Minibinder mutations against a DUF2383 domain-containing protein

Target sequence: MVEPDTIKLLRECDAGIKMGISSIEEVLEYVHEKKLYQCLSDCMEKHEKLEKEIQEILKEYQDEGKEPGMMAKGMSWVKTNVRLVWNESDATIADLITDGCNMGVKSLGRYLNEYPEAEWKVKEIARKLIRLEEKLAEDLRIYL

Starting binder, 93 residues: DDIDDLLDEFADAAQNGGDPDLFERAFLRLVEALRRQFRRRIRRARSAREKARIKRRFRRLIIRFSGFMSQFNPDDARVFRRAFDDFLDDIDQ

Folding the sequences together gives this model.
Amino acid sequence: MVEPDTIKLLRECDAGIKMGISSIEEVLEYVHEKKLYQCLSDCMEKHEKLEKEIQEILKEYQDEGKEPGMMAKGMSWVKTNVRLVWNESDATIADLITDGCNMGVKSLGRYLNEYPEAEWKVKEIARKLIRLEEKLAEDLRIYL
Amino acid sequence: DDIDDLLDEFADAAQNGGDPDLFERAFLRLVEALRRQFRRRIRRARSAREKARIKRRFRRLIIRFSGFMSQFNPDDARVFRRAFDDFLDDIDQ
């Protein structure tokens, strides 16, 4: 077997976490409230720690991981930046990031179901990422 | 009129690969809405520094948007380039 569930799940976690970090990075310069900036920065730091865990496991498997798709990344960038130049507000930022969190939770849940034979350690990384996205969406509600 | 509706129309048209004229019209509506917003923001700006910031942000958007659009059908490229160039002319005034 060339590609076990562990590697497949790990690649999807890698793509998802890279997209999450990039999404937060794109909005930080537009943030007005100091508390919102800190909330997003803290969450990004936690994502970066998980990214390091993912990269260590990818290295053990001698796998390059997975980048987000170019077209999906491009359209996401257009939507984010059009909305921000249209209305630069913390509410717009909260709305954009919340949508990303909800999509991330849905996708990771689906991947956990698709790759049931993945190693516990990689499943745990996926679950940690889900919890981070859920917590961020919850913390952003007061800014909507 | 709503920017979210215009973005949804643009994304749907790009995704479906259907009528090229529909995609072009969705693109042109979106860009024209952005030009109106740019002009509104410049009129309301209170300082040269604020105007420069607005110009910088819209210019960055247009350049990157143009790069993304270059990945689509070459037959549409001429219309897209003209719309972007007209917008950049507005910004550089």

The site on this DUF2383 domain-containing protein is a largely hydrophobic helical surface running from Met71 to Trp86, with Lys79 and Arg83 on one flank and Glu29, Tyr30 and the loop residue Glu88 on the other. The binder meets it mainly through its first three helices. All structures and binding changes here are computed, and none is confirmed by measurement. Each candidate mutates the parent, the best binder so far.

Candidate 1. The Gln71→Gly + Asp76→Asn form of the binder is predicted to grip the target about as tightly as the parent. Gln71, in helix 3, only grazes target Met70, and glycine makes no lasting contact. Position 76, in helix 4, has no stable partner either way. Both seem peripheral, and the parent stays.

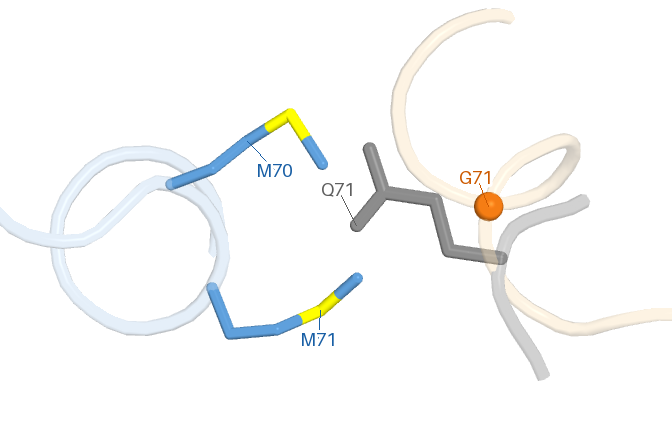
Gln71→Gly near target Met70 and Met71, with the old side chain gray, the new one orange and target residues blue. These views use one predicted model apiece and draw its polar contacts as dashes; some don't hold up in repeat predictions, and the text doesn't count them.

Candidate 2. Predicted affinity after Asp4→Tyr: essentially unchanged. In helix 1, Asp4 forms a salt bridge with target Arg83. Tyrosine instead lies against Arg83 and hydrogen-bonds to it and to target Asp95. The exchange appears even, and the parent stays.

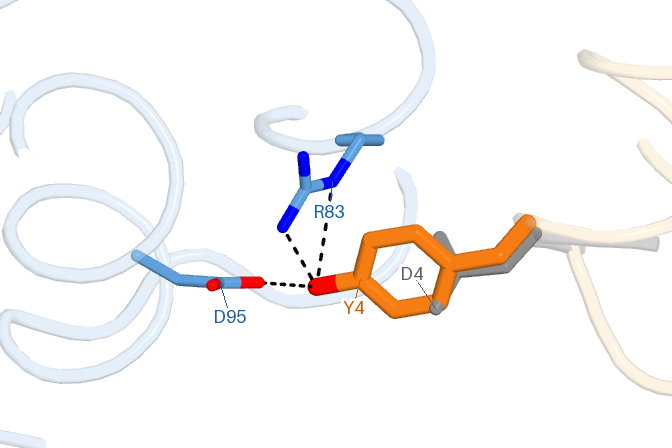
Asp4→Tyr beside target Arg83 and Asp95.

Candidate 3. The model says Ile3→Tyr weakens the interface. Ile3, in helix 1, rests on target Val82 and Trp86. Tyrosine keeps Trp86 but trades Val82 for Arg83, which binder Leu7 stops touching. A compact aliphatic side chain probably fits this hydrophobic corner better. The mutation is dropped.

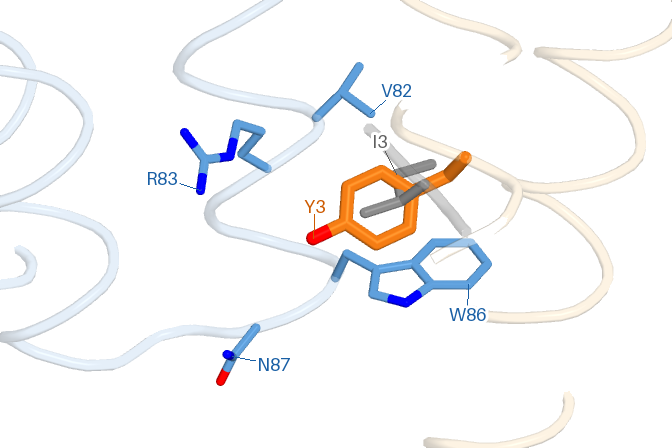
Ile3→Tyr among target Val82, Arg83, Trp86 and Asn87.

Candidate 4. With Leu7→Tyr + Phe10→Leu in helix 1, the binder is expected to bind more loosely. Leu7 sits against target Lys79, Val82 and Arg83. Tyrosine keeps Lys79 but shifts to Met75 and Val78, hydrogen-bonding to the Met75 backbone. Leu10 retains phenylalanine's contact with Met75, while binder Ala33 loses target Trp86. Leaving Val82 may be the cost, though neither mutation is isolated. Both are dropped.

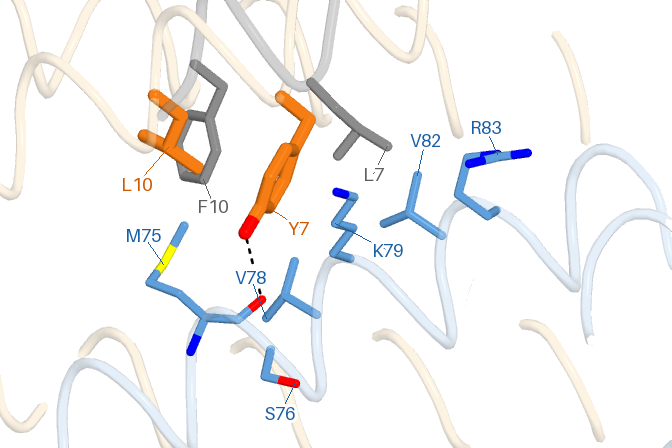
Leu7→Tyr + Phe10→Leu with target Met75, Val78, Lys79, Val82 and Arg83.

Candidate 5. As for Phe58→Leu + Phe68→Leu, the binder ends up with far worse predicted binding. In the parent's helix 3, Phe58 touches target Val85, and Phe68 covers Met71, Gly74, Met75 and Val78. The variant cannot be placed reliably, so its contacts are unknown. Leucine may be too small at either position or both. The parent stays.

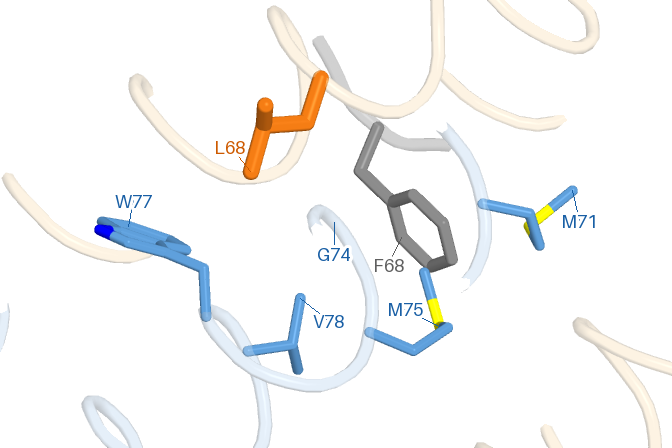
Phe68→Leu with target Met71, Gly74, Met75, Trp77 and Val78.

Candidate 6. The computed grip of the Phe10→Ala + Arg53→Phe variant loosens sharply. Phe10 normally leans on target Met75, and Arg53, in helix 3, pairs with target Glu88. No dependable arrangement of the complex emerges. Lost hydrophobic bulk, lost charge or both could be responsible, and the pair is discarded.

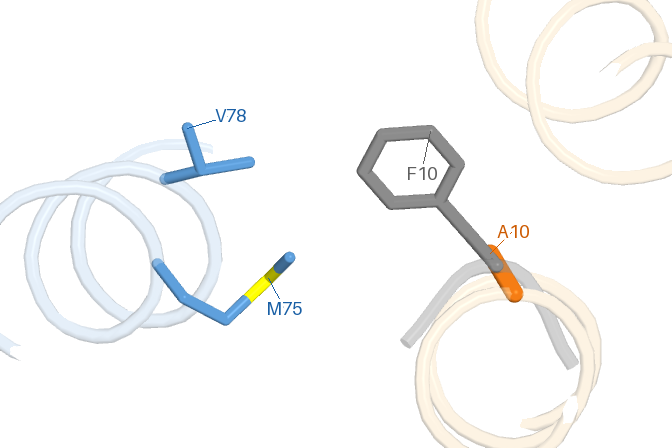
Phe10→Ala near target Met75 and Val78, with the variant overlaid on the parent's pose.

Candidate 7. The Leu7→Asp + Phe58→Lys form is predicted to grip much less tightly. The binding mode is again uncertain. Both mutations put charge where the parent meets a target valine, Val82 for Leu7 and Val85 for Phe58. Burying those charges would plausibly be costly. Neither is kept.

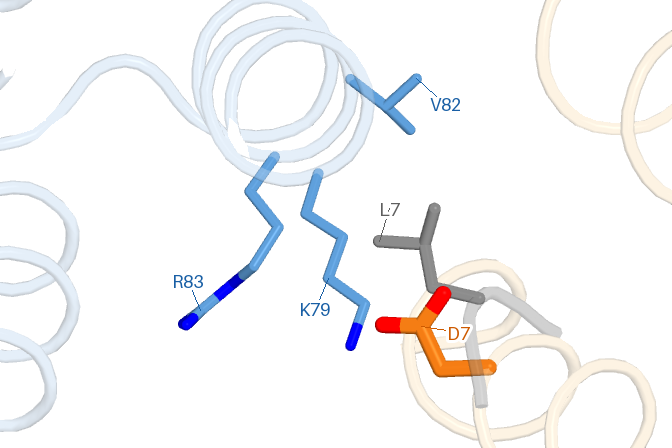
Leu7→Asp near target Lys79, Val82 and Arg83, with the variant overlaid on the parent's pose.

Candidate 8. Modelled affinity after Ala14→Gly + Leu34→Phe: greatly reduced. Ala14, in helix 1, brushes target Met75, and glycine brushes Met71 instead. In helix 2, Phe34 keeps leucine's contact with target Val82 and adds Trp86. These contacts do not explain the loss, though glycine might destabilize the helix or the ring might crowd the binder's core. The parent stays.

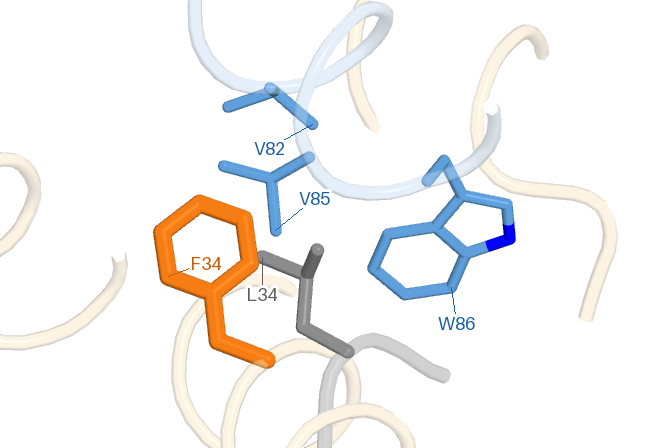
Leu34→Phe beside target Val82, Val85 and Trp86.

Candidate 9. The model says Ala11→Asp weakens the interface. Ala11, in helix 1, touches target Met75. Aspartate leaves it for a salt bridge and side-chain contact with target Lys79, and binder Ala33 loses target Trp86. The ion pair apparently does not repay the lost nonpolar contacts, and the mutation is dropped.

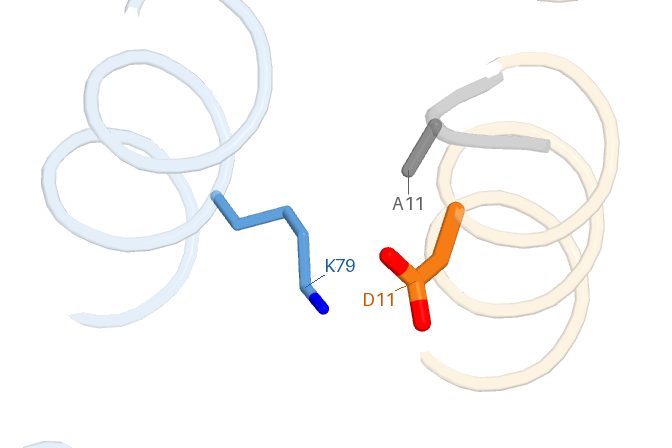
Ala11→Asp beside target Lys79, with the parent overlaid on the new pose.

Candidate 10. Given Arg60→Lys + Phe72→Ala, the binder is expected to bind about as before. Lys60, in helix 3, preserves arginine's salt bridge to target Glu29. The loop residue Phe72 rests on target Met71, which alanine scarcely reaches. That ring seems dispensable in this pairing. The parent stays.

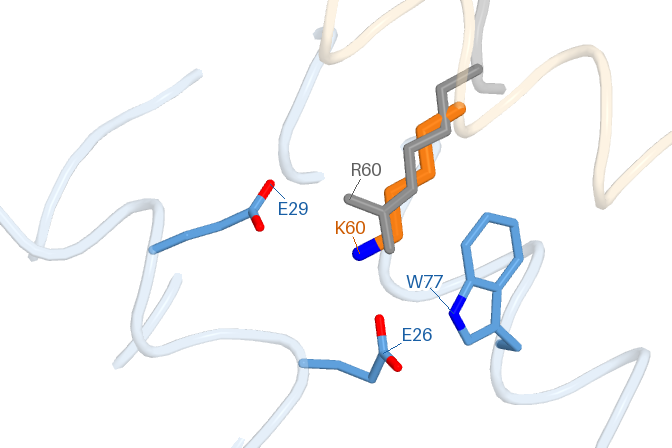
Arg60→Lys with target Glu26, Glu29 and Trp77.

Candidate 11. As for Arg41→Lys + Arg60→Lys, the binder ends up with better predicted binding. In helix 2, Arg41 hydrogen-bonds to the backbone of target Val85, whereas Lys41 bonds to the Trp86 backbone and lies against that residue. Lys60 keeps the bridge to target Glu29, and binder Asp4 gains packing with target Arg83. Closer engagement of Trp86 may help, but Lys41 is not tested alone. This becomes the parent.

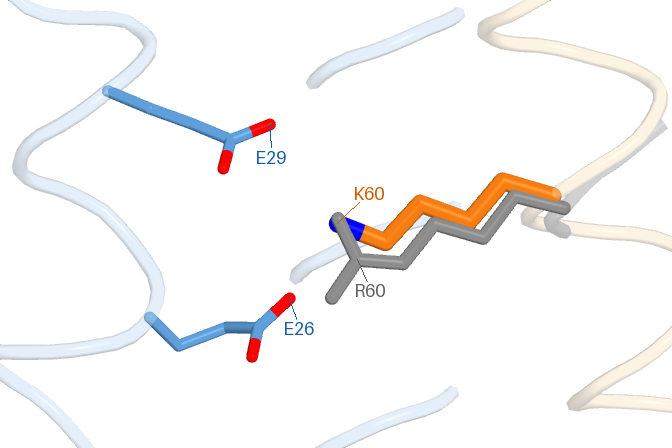
Arg60→Lys facing target Glu26 and Glu29.

Candidate 12. The predicted grip of the Ala11→Gly + Arg57→Leu variant loosens. Glycine all but gives up alanine's contact with target Met75. In helix 3, Leu57 still touches target Tyr30 but cannot make arginine's salt bridge to Glu88. Binder Asp4 also loses its packing with target Arg83. Either mutation could be responsible, and both are dropped.

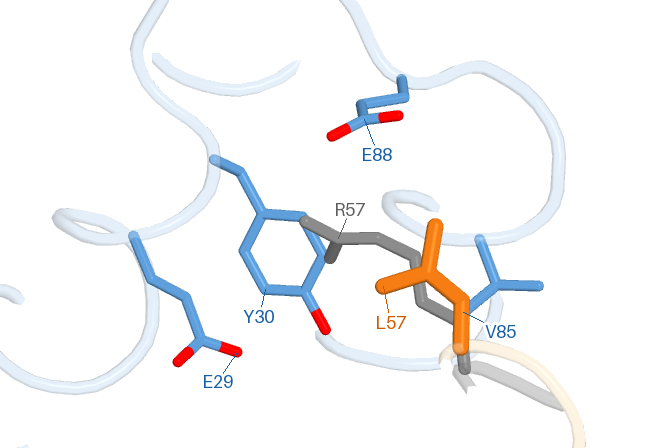
Arg57→Leu among target Glu29, Tyr30, Val85 and Glu88.

Candidate 13. The Ala11→Lys form is modelled to grip about as tightly as the parent. Like alanine, lysine touches target Met75, presumably through its hydrocarbon stem. Compared with aspartate and glycine, this suggests that keeping Met75 matters more here than staying small or uncharged. The parent stays.

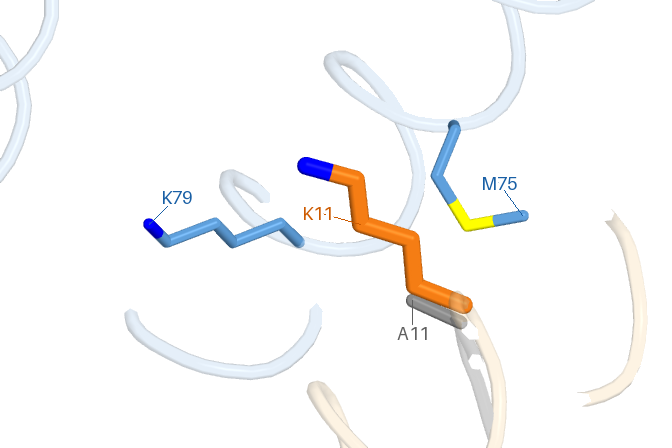
Ala11→Lys near target Met75 and Lys79.

Candidate 14. Computed affinity after Gln37→Lys + Phe68→His: about the same. In helix 2, Lys37 still lies against target Trp86 but lacks glutamine's hydrogen bond to its backbone, and binder Lys41 loses its own bond there. His68 keeps target Gly74 and gains Trp77, giving up Met71, Met75 and Val78. Binder Phe72 moves from Met71 onto Gly74, Met75 and Val78, which may compensate. The parent stays.

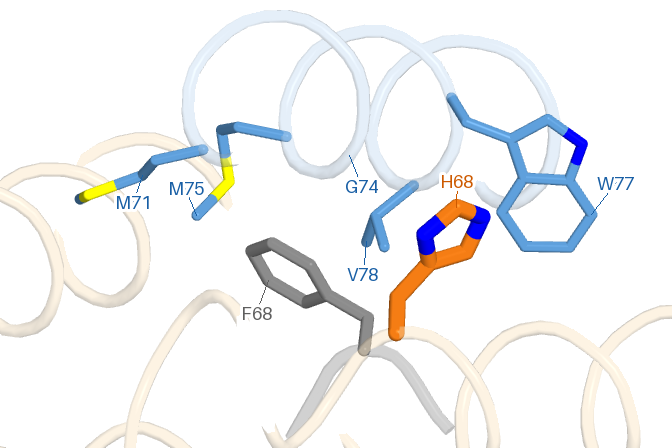
Phe68→His with target Met71, Gly74, Met75, Trp77 and Val78.

Candidate 15. The model says Arg64→Gly strengthens the interface. Arg64, in helix 3, lies against target Trp77, which glycine hardly touches. Binder Leu61 also loses Trp77, but Lys60 gains a salt bridge to target Glu26. Removing the long side chain may let Lys60 settle against the acidic flank. This becomes the parent.

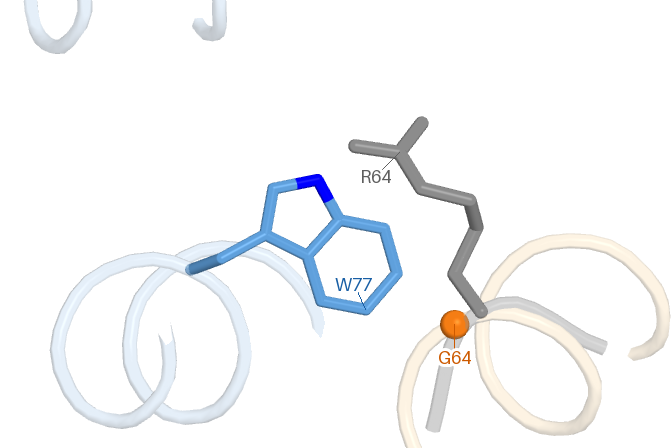
Arg64→Gly beside target Trp77.

Candidate 16. With Ala11→Leu + Gln37→Arg in place, the binder is expected to bind more tightly. Leu11 keeps target Met75 and extends to Lys79, while Arg37 preserves glutamine's packing and backbone hydrogen bond at target Trp86. Binder Gln15 now reaches Met75 as Phe10 leaves it. Binder Asp4 and Lys41 lose their packing with Arg83 and Trp86, respectively. Leucine's larger nonpolar surface may help, but the two mutations cannot be separated. Both are kept.

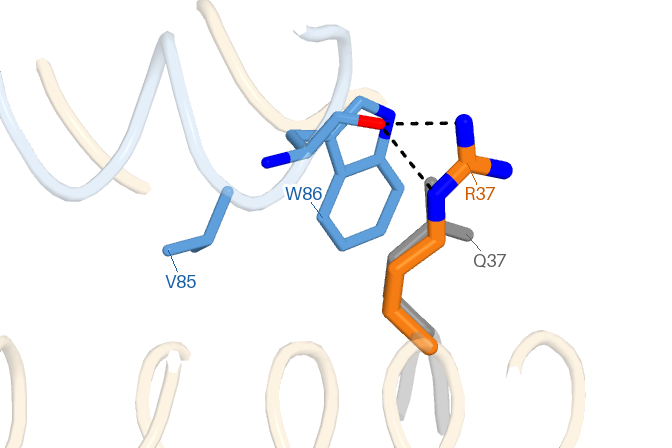
Gln37→Arg beside target Val85 and Trp86.

Candidate 16 is the best overall, carrying Ala11→Leu + Gln37→Arg + Arg41→Lys + Arg60→Lys + Arg64→Gly. Its interface is modelled with confidence, and its predicted binding is far better than the starting binder's.

Final binder: DDIDDLLDEFLDAAQNGGDPDLFERAFLRLVEALRRRFRRKIRRARSAREKARIKRRFRKLIIGFSGFMSQFNPDDARVFRRAFDDFLDDIDQ

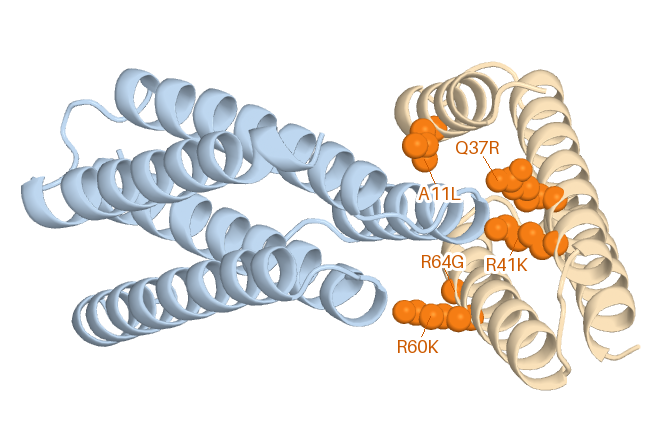
The final complex, with the target pale blue, the binder pale orange and side chains that differ from the start as orange spheres.

The predictions favor a hydrophobic center. Binder Ile3, Leu7 and Leu34 cover target Val82, Phe58 and Leu61 meet Val85, and Phe65 and Phe68 cover Val78, although Leu61 and Phe65 are never varied. Position 11 does best with a side chain that keeps contact with target Met75, and position 37 with one that both lies against Trp86 and hydrogen-bonds to its backbone.

At the edge, the predictions favor positive charge at binder positions 53, 57 and 60, facing target Glu88, Glu29 and Glu26, with glycine preferred to arginine at 64. Binder position 4 accepts aspartate or tyrosine against target Arg83.

The clearest things to avoid are tyrosine at binder position 3 and aspartate at 11. Paired mutations also argue, less directly, against replacing Leu7 or Phe58, enlarging Leu34, cutting Phe10 to alanine, putting glycine at 11 or 14, and removing the charge at 53 or 57.